# A nanobody against a Geomonas hemerythrin-like protein

The target was a hemerythrin-like domain-containing protein from Geomonas: MSVIEWNDSYAVGLPEIDEHHRHLLSLFDKTYQLFLEKKHRSELEEVIDELINYATYHFAVEERLMAEYRYPQRSAHQQLHASFIDRITTQQLDFYSGRTTLALELVVMLRDWILNHILEADRAFAVQIHACEPAPAEETESNQAVGVVITL

The starting binder was a nanobody, numbered sequentially along its chain: EVQLQASGGGFVQPGGSLRLSCAASGYTPGFYRMGWFRQAPGKEREFVSAISTSYRGTTYYADSVKGRFTISRDNSKNTVYLQMNSLRAEDTATYYCAPAYYFRGRTNAISEEYWGQGTQVTVSS

A model of the two together, with the target as the first chain:
Amino acid sequence: MSVIEWNDSYAVGLPEIDEHHRHLLSLFDKTYQLFLEKKHRSELEEVIDELINYATYHFAVEERLMAEYRYPQRSAHQQLHASFIDRITTQQLDFYSGRTTLALELVVMLRDWILNHILEADRAFAVQIHACEPAPAEETESNQAVGVVITL
Amino acid sequence: EVQLQASGGGFVQPGGSLRLSCAASGYTPGFYRMGWFRQAPGKEREFVSAISTSYRGTTYYADSVKGRFTISRDNSKNTVYLQMNSLRAEDTATYYCAPAYYFRGRTNAISEEYWGQGTQVTVSS
């Protein structure tokens, strides 16, 4: 049984970013299912490694887009990403060293962080991008290249 | 902006060894994997090896270098190494380090913004 599924209300309106978010949620759900099924510790470790690896990729894509659009809160957003990675690698180390029973605490923290990040920080960025394109930029509408979009 | 600078390249005869280092300027410990990539003249960059920054330090290798190259990491120095043994002419390339990710059976660099100048490795008799 899925503990979290993609919901269209999670979309932030950037197709590439929404696809990354969908994949992240699927990796999270896979991690939780392996925990419920009491799979070998090595299988949990492997999926958690994959989840964190994909999250770092996703963060890099977001940060590049923020640079392209000169997003005012880019530095603050980068700090959120860095803080998450620092926290999760610390928890992962505790798990691998045997100091905690890994899966529940880590899985819950990943779920809560990912959802909150998508719904708050990533959505705020998507809103800012759309404000920089006053004419609708959707693929079926004409796009007047006005506003504050800066190409470097 | 973070730049990762590879060093330690040089000229070596076939069968020889070199050890490459990758040091970060502005690197954050949050990057989960670090990778080595190479580009020969007129070819696309290709994956060589990667190492996870996790406690287990899982390593990954392209088939062409398995058994000859060893990747390692010194977390206290934020430095990744590539020990290259039994070098061959086809290993001649500029070697780069970058944060990496694994997706659908491939290891790719996360972004071009992390590339530095690289270090030249030339294997010639």

All structures and binding changes described here were predicted by a computational model, and none was measured.

## Side chains of CDR1 and CDR3

The first candidate, Y32S+Y101Q, gave a predicted loss against the parent, meaning the best design so far, here the starting nanobody. It exchanged tyrosines in the binding loops CDR1 and CDR3 for smaller polar residues. Neither design could be placed reliably on the target, so contacts could not explain the result.

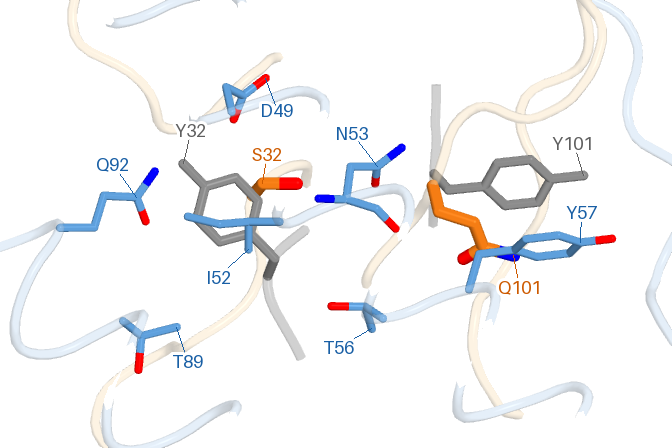
Y32S+Y101Q is shown with old side chains in gray, new ones in orange and target residues, including Asp49, Asn53 and Tyr57, in blue. Dashes in these pictures mark polar contacts in a single prediction; the text goes by what most predictions agree on, which may be fewer bonds.

With Y32W+Y101Q, computed binding also went down. Tryptophan kept binder position 32 aromatic, but the pose remained uncertain. Because both candidates shared Y101Q, neither revealed the effect of position 32 alone.

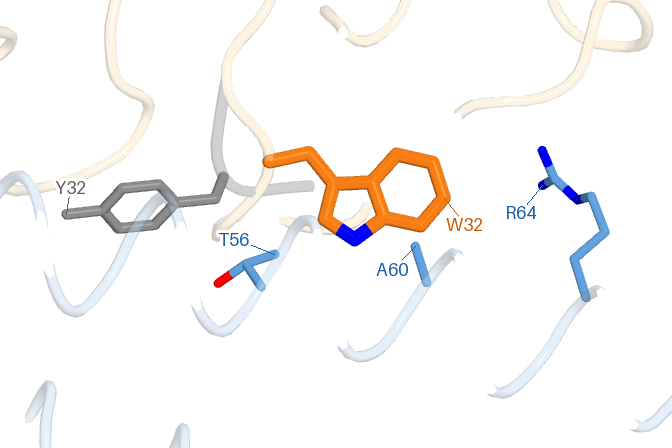
Y32W is shown near target Thr56, Ala60 and Arg64, with the old binder laid onto the new pose.

Y32E+F103I brought a predicted loss. An acid replaced one ring in CDR1, and a branched hydrocarbon replaced another in CDR3. Losing aromatic surface may have mattered, but there was no dependable pose in which to check.

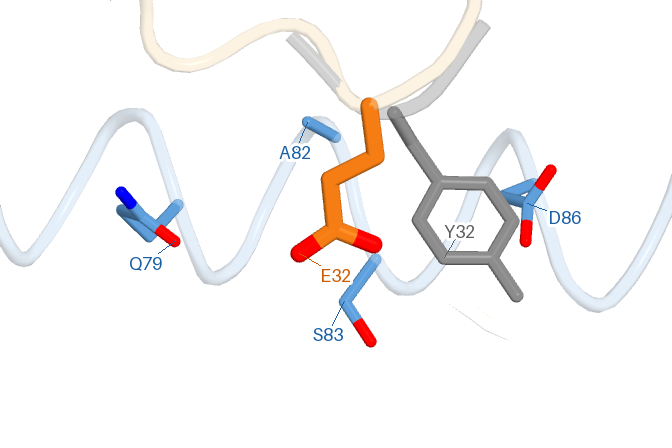
Y32E is shown near target Gln79, Ala82 and Asp86, with the old binder laid onto the new pose.

Computed binding fell with R33E+F103M, which reversed a charge in CDR1 and put a flexible chain in place of a CDR3 ring. The binder's placement was again unresolved, and the starting design remained the parent.

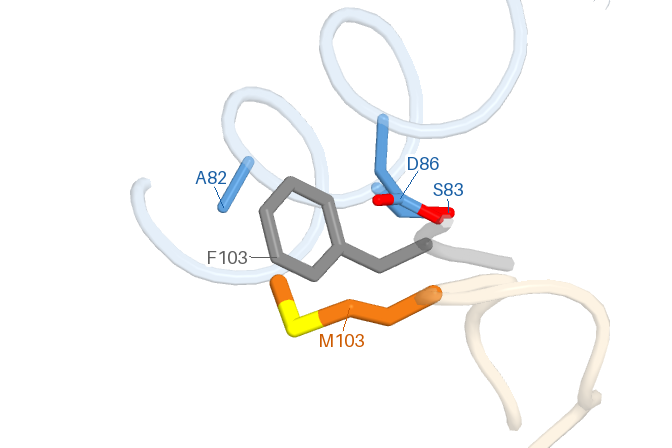
F103M is shown near target Ala82, Ser83 and Asp86, with the old binder laid onto the new pose.

## CDR2 and the far end of CDR3

Y55P+A109P produced a large predicted gain and became the parent. The model now gave a credible pose, with binder Pro55 in CDR2 resting against target Gln92, Leu93 and Tyr96. Binder Pro109 in CDR3 only grazed target Ala145.

Proline restricts the backbone and offers a compact nonpolar ring, well suited to leucine and tyrosine neighbours. Better packing or stiffer loops could therefore explain the gain, though the two replacements were not tested apart.

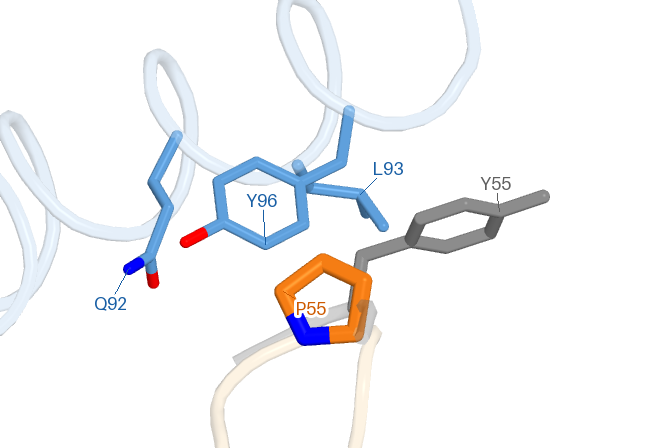
Y55P is shown beside target Gln92, Leu93 and Tyr96.

F103L+I110F sent computed binding sharply down. In the parent, binder Phe103 lay against target Tyr54 and Tyr57, while binder Ile110 just reached target Ala60. The candidate had no reliable pose. Leucine may have matched the two tyrosines less well than a flat ring did, but the added bulk at position 110 could also have contributed.

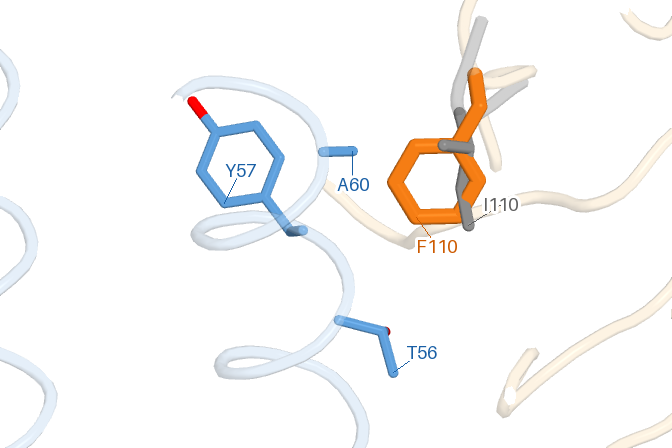
I110F is shown near target Thr56, Tyr57 and Ala60, with the candidate laid onto the parent's pose.

The single replacement S111E caused a large predicted loss. Binder Ser111 in CDR3 had made no consistent contact with the target, yet with glutamate there the pose became uncertain. The contacts did not explain this; a longer, charged side chain might have disturbed the loop.

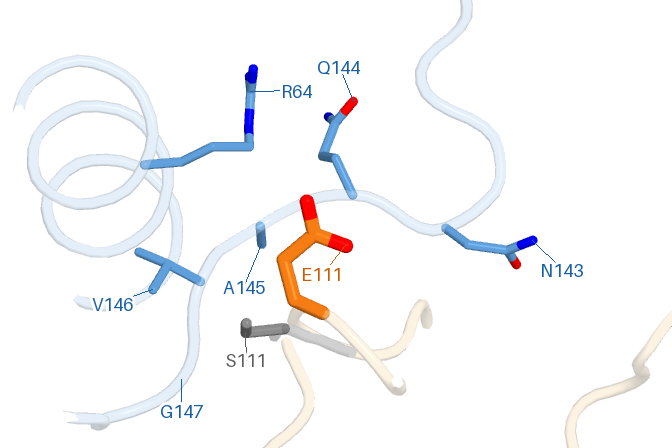
S111E is shown with target Arg64 and the stretch from Asn143 to Gly147.

## The loops around target Asp49 and Asp86

For R33A+R106P, computed binding dropped steeply. Binder Arg33 had formed a salt bridge with target Asp49, whereas binder Arg106 in CDR3 had no regular partner. The candidate could not be placed with confidence. Either shrinking position 33 or constraining CDR3 with proline could have been responsible, so the result did not prove that the salt bridge was needed.

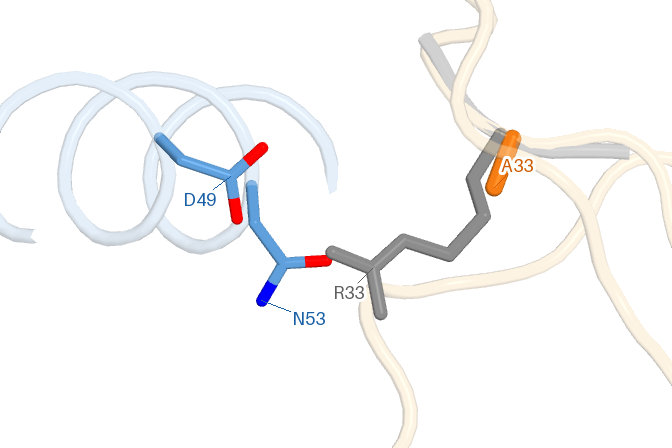
R33A is shown near target Asp49 and Asn53, with the candidate laid onto the parent's pose.

Y32T+P109G led to a large predicted loss. Binder Tyr32 had hydrogen-bonded to target Asp49 and Gln92 and packed against target Asp49, Ile52, Asn53 and Thr89. Threonine was probably too short to span that patch, and no trustworthy pose remained. Glycine at binder position 109 also removed a proline that had brushed target Ala145, perhaps loosening CDR3.

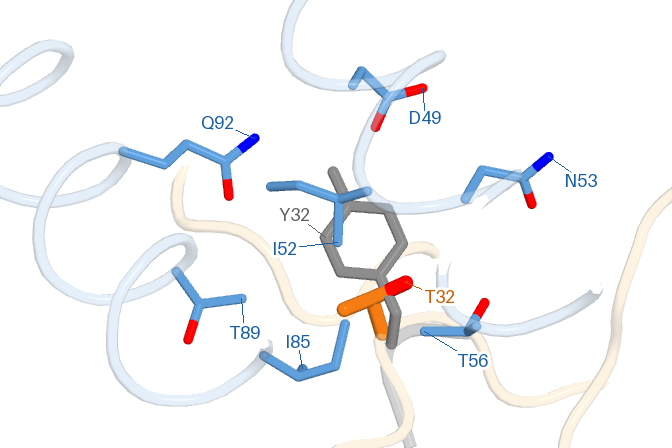
Y32T is shown near target Asp49, Ile52 and Gln92, with the candidate laid onto the parent's pose.

With R33I, computed binding went up, and the replacement was carried forward. The salt bridge to target Asp49 gave way to a glancing contact between binder Ile33 and target Asn53. The pose shifted: binder Tyr27 gained a hydrogen bond to target Asp86, and binder Tyr32 stopped packing against target Asp49.

An exposed salt bridge can be worth little, because both charges must give up some contact with water to pair. Isoleucine touched so little of the target that its benefit was probably indirect, through loop shape or the binder's seating.

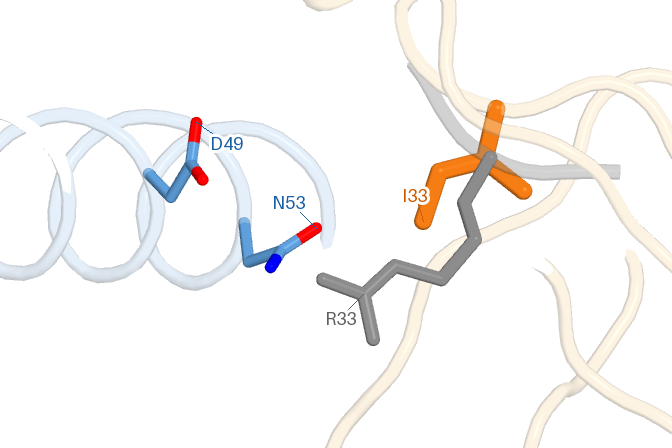
R33I is shown beside target Asp49 and Asn53.

I33A+E112Y resulted in a predicted loss. Binder Ala33 lacked the light contact with target Asn53, and binder position 112 in CDR3 had no lasting contact as either glutamate or tyrosine. The pose was nevertheless different, suggesting that at least one of these side chains influenced how the loops were presented.

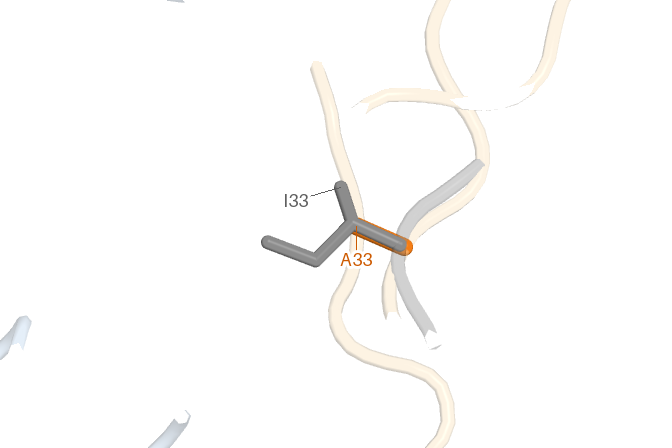
I33A is shown with the old binder laid onto the new pose and no target residue near enough to draw.

P29H+R56K raised computed binding and became the parent. In CDR1, binder Pro29 had only skimmed target Ala82 and Asp86, whereas His29 packed against that aspartate and hydrogen-bonded to it. In CDR2, binder Lys56 leaned on target Tyr96, as arginine had.

Elsewhere, binder Tyr27 lost its bond to target Asp86, binder Tyr32 regained its packing against target Asp49, and the backbone of binder Ile110 gained a hydrogen bond to target Arg64. Histidine can donate a hydrogen bond to a carboxylate, making it a plausible contributor, but neither replacement was isolated.

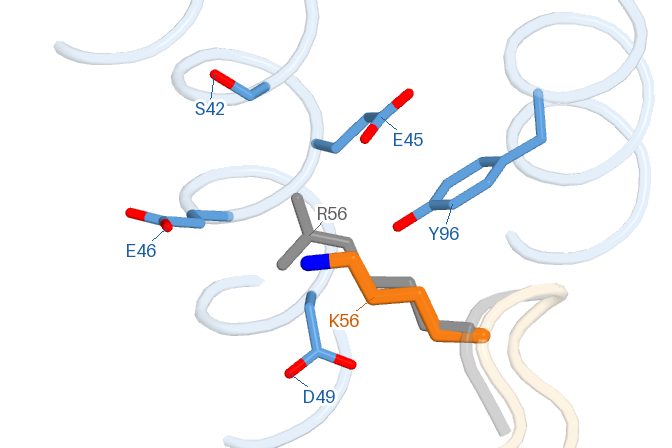
R56K is shown with target Tyr96, Glu45, Glu46 and Asp49.

Y32N gave a large predicted loss. Binder Asn32 still met target Ile52 and Asn53, hydrogen-bonding to the latter, but lacked tyrosine's contacts with target Asp49, Thr89 and Gln92. As the pose shifted, binder Gly30 lost its backbone hydrogen bond to target Asp86, and binder Tyr101 left target Thr56 and Ala60. A new backbone bond from binder Tyr102 to target Asn53 did not compensate. This single replacement suggested that tyrosine's ring and reach helped seat both CDR1 and CDR3.

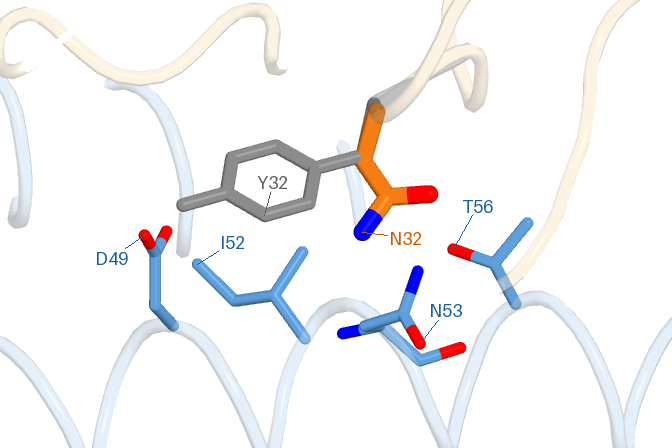
Y32N is shown near target Asp49, Ile52 and Asn53, with the old binder laid onto the new pose.

## CDR3 around target Ala60

I110Y+E112S yielded a predicted gain, and both replacements were kept. Binder Ile110 had packed against target Thr56 and Ala60, with a backbone bond to target Arg64. Tyr110 lacked that bond but extended the packing to target Phe59 and Glu63 and hydrogen-bonded to the glutamate. A ring tipped with a hydroxyl seemed to suit this nonpolar patch with an acidic edge. Binder position 112 still had no steady partner, although an indirect contribution from serine remained possible.

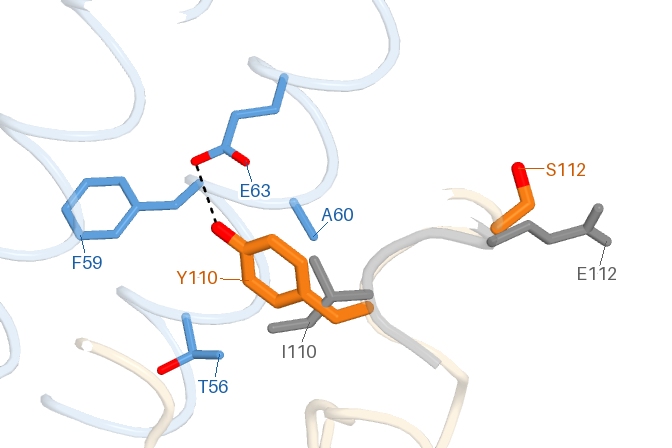
I110Y+E112S is shown with target Thr56, Phe59, Ala60 and Glu63.

Computed binding went down with Y110A. Binder Ala110 made only faint contact with target Ala60 and Arg64, giving up tyrosine's broad packing and its hydrogen bond to target Glu63. Binder Tyr32 also stopped packing against target Asn53. This supported a contribution from the Tyr110 side chain itself, without separating ring from hydroxyl.

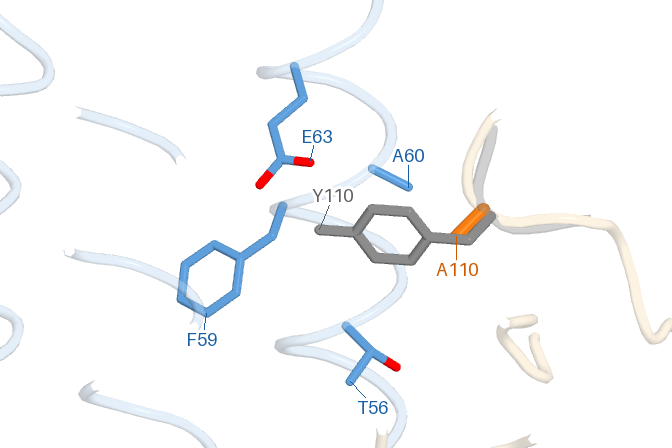
Y110A is shown against target Thr56, Phe59, Ala60 and Glu63.

Y110W+S111P came out as a large predicted loss. Binder Trp110 kept the same partners as tyrosine, including the hydrogen bond to target Glu63. Binder Pro111 settled against target Ala60, Glu63 and Arg64, whereas serine had merely brushed target Arg74. These contacts did not account for the loss. The bulkier ring or the constrained backbone may have strained the loop even as it touched more of the target.

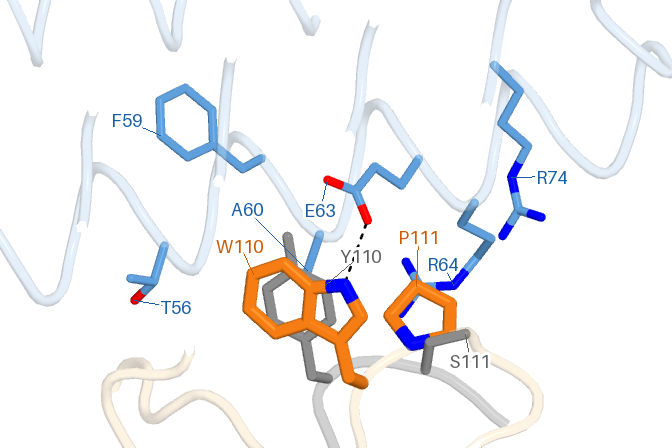
Y110W+S111P is shown near target Phe59, Ala60, Glu63, Arg64 and Arg74.

## The whole interface

The best design carried P29H+R33I+Y55P+R56K+A109P+I110Y+E112S, with a large predicted gain over the start and a confidently modelled interface.

Its sequence was: EVQLQASGGGFVQPGGSLRLSCAASGYTHGFYIMGWFRQAPGKEREFVSAISTSPKGTTYYADSVKGRFTISRDNSKNTVYLQMNSLRAEDTATYYCAPAYYFRGRTNPYSSEYWGQGTQVTVSS

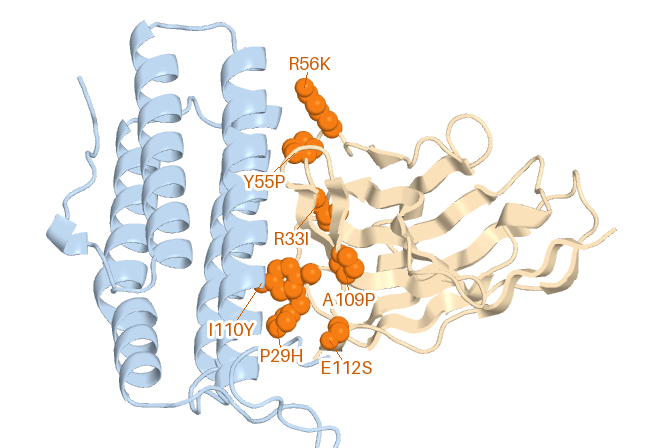
The final complex is shown with the target in pale blue, the binder in pale orange and side chains that differ from the start as orange spheres.

The predictions favored aromatic side chains laid against the target's helices. Single replacements gave the clearest support to two binder tyrosines, each combining packing with hydrogen bonding: Tyr32, reaching target Asp49 and Gln92, and Tyr110, reaching target Glu63. Binder Tyr101 and Phe103 covered the surface around target Tyr57, though neither was ever replaced alone.

Beside target Tyr96, the favored design had a compact proline at binder position 55 and a long lysine at 56. The backbone of binder Gly30 bonded to target Asp86, and binder Glu113 formed a salt bridge with target Arg74, but these two binder positions went untested. Isoleucine was preferred to arginine at binder position 33, although neither it nor binder His29 was among the main final contacts.

The predictions argued against shrinking binder Tyr32 or Tyr110 and against glutamate at binder position 111. Less directly, through paired replacements, they disfavored alanine at 33, removing the rings at 101 and 103, and combining Trp110 with Pro111. Overall, they favored a binder that kept its aromatic contacts, with tyrosine at 32 and 110 and a small serine at 111.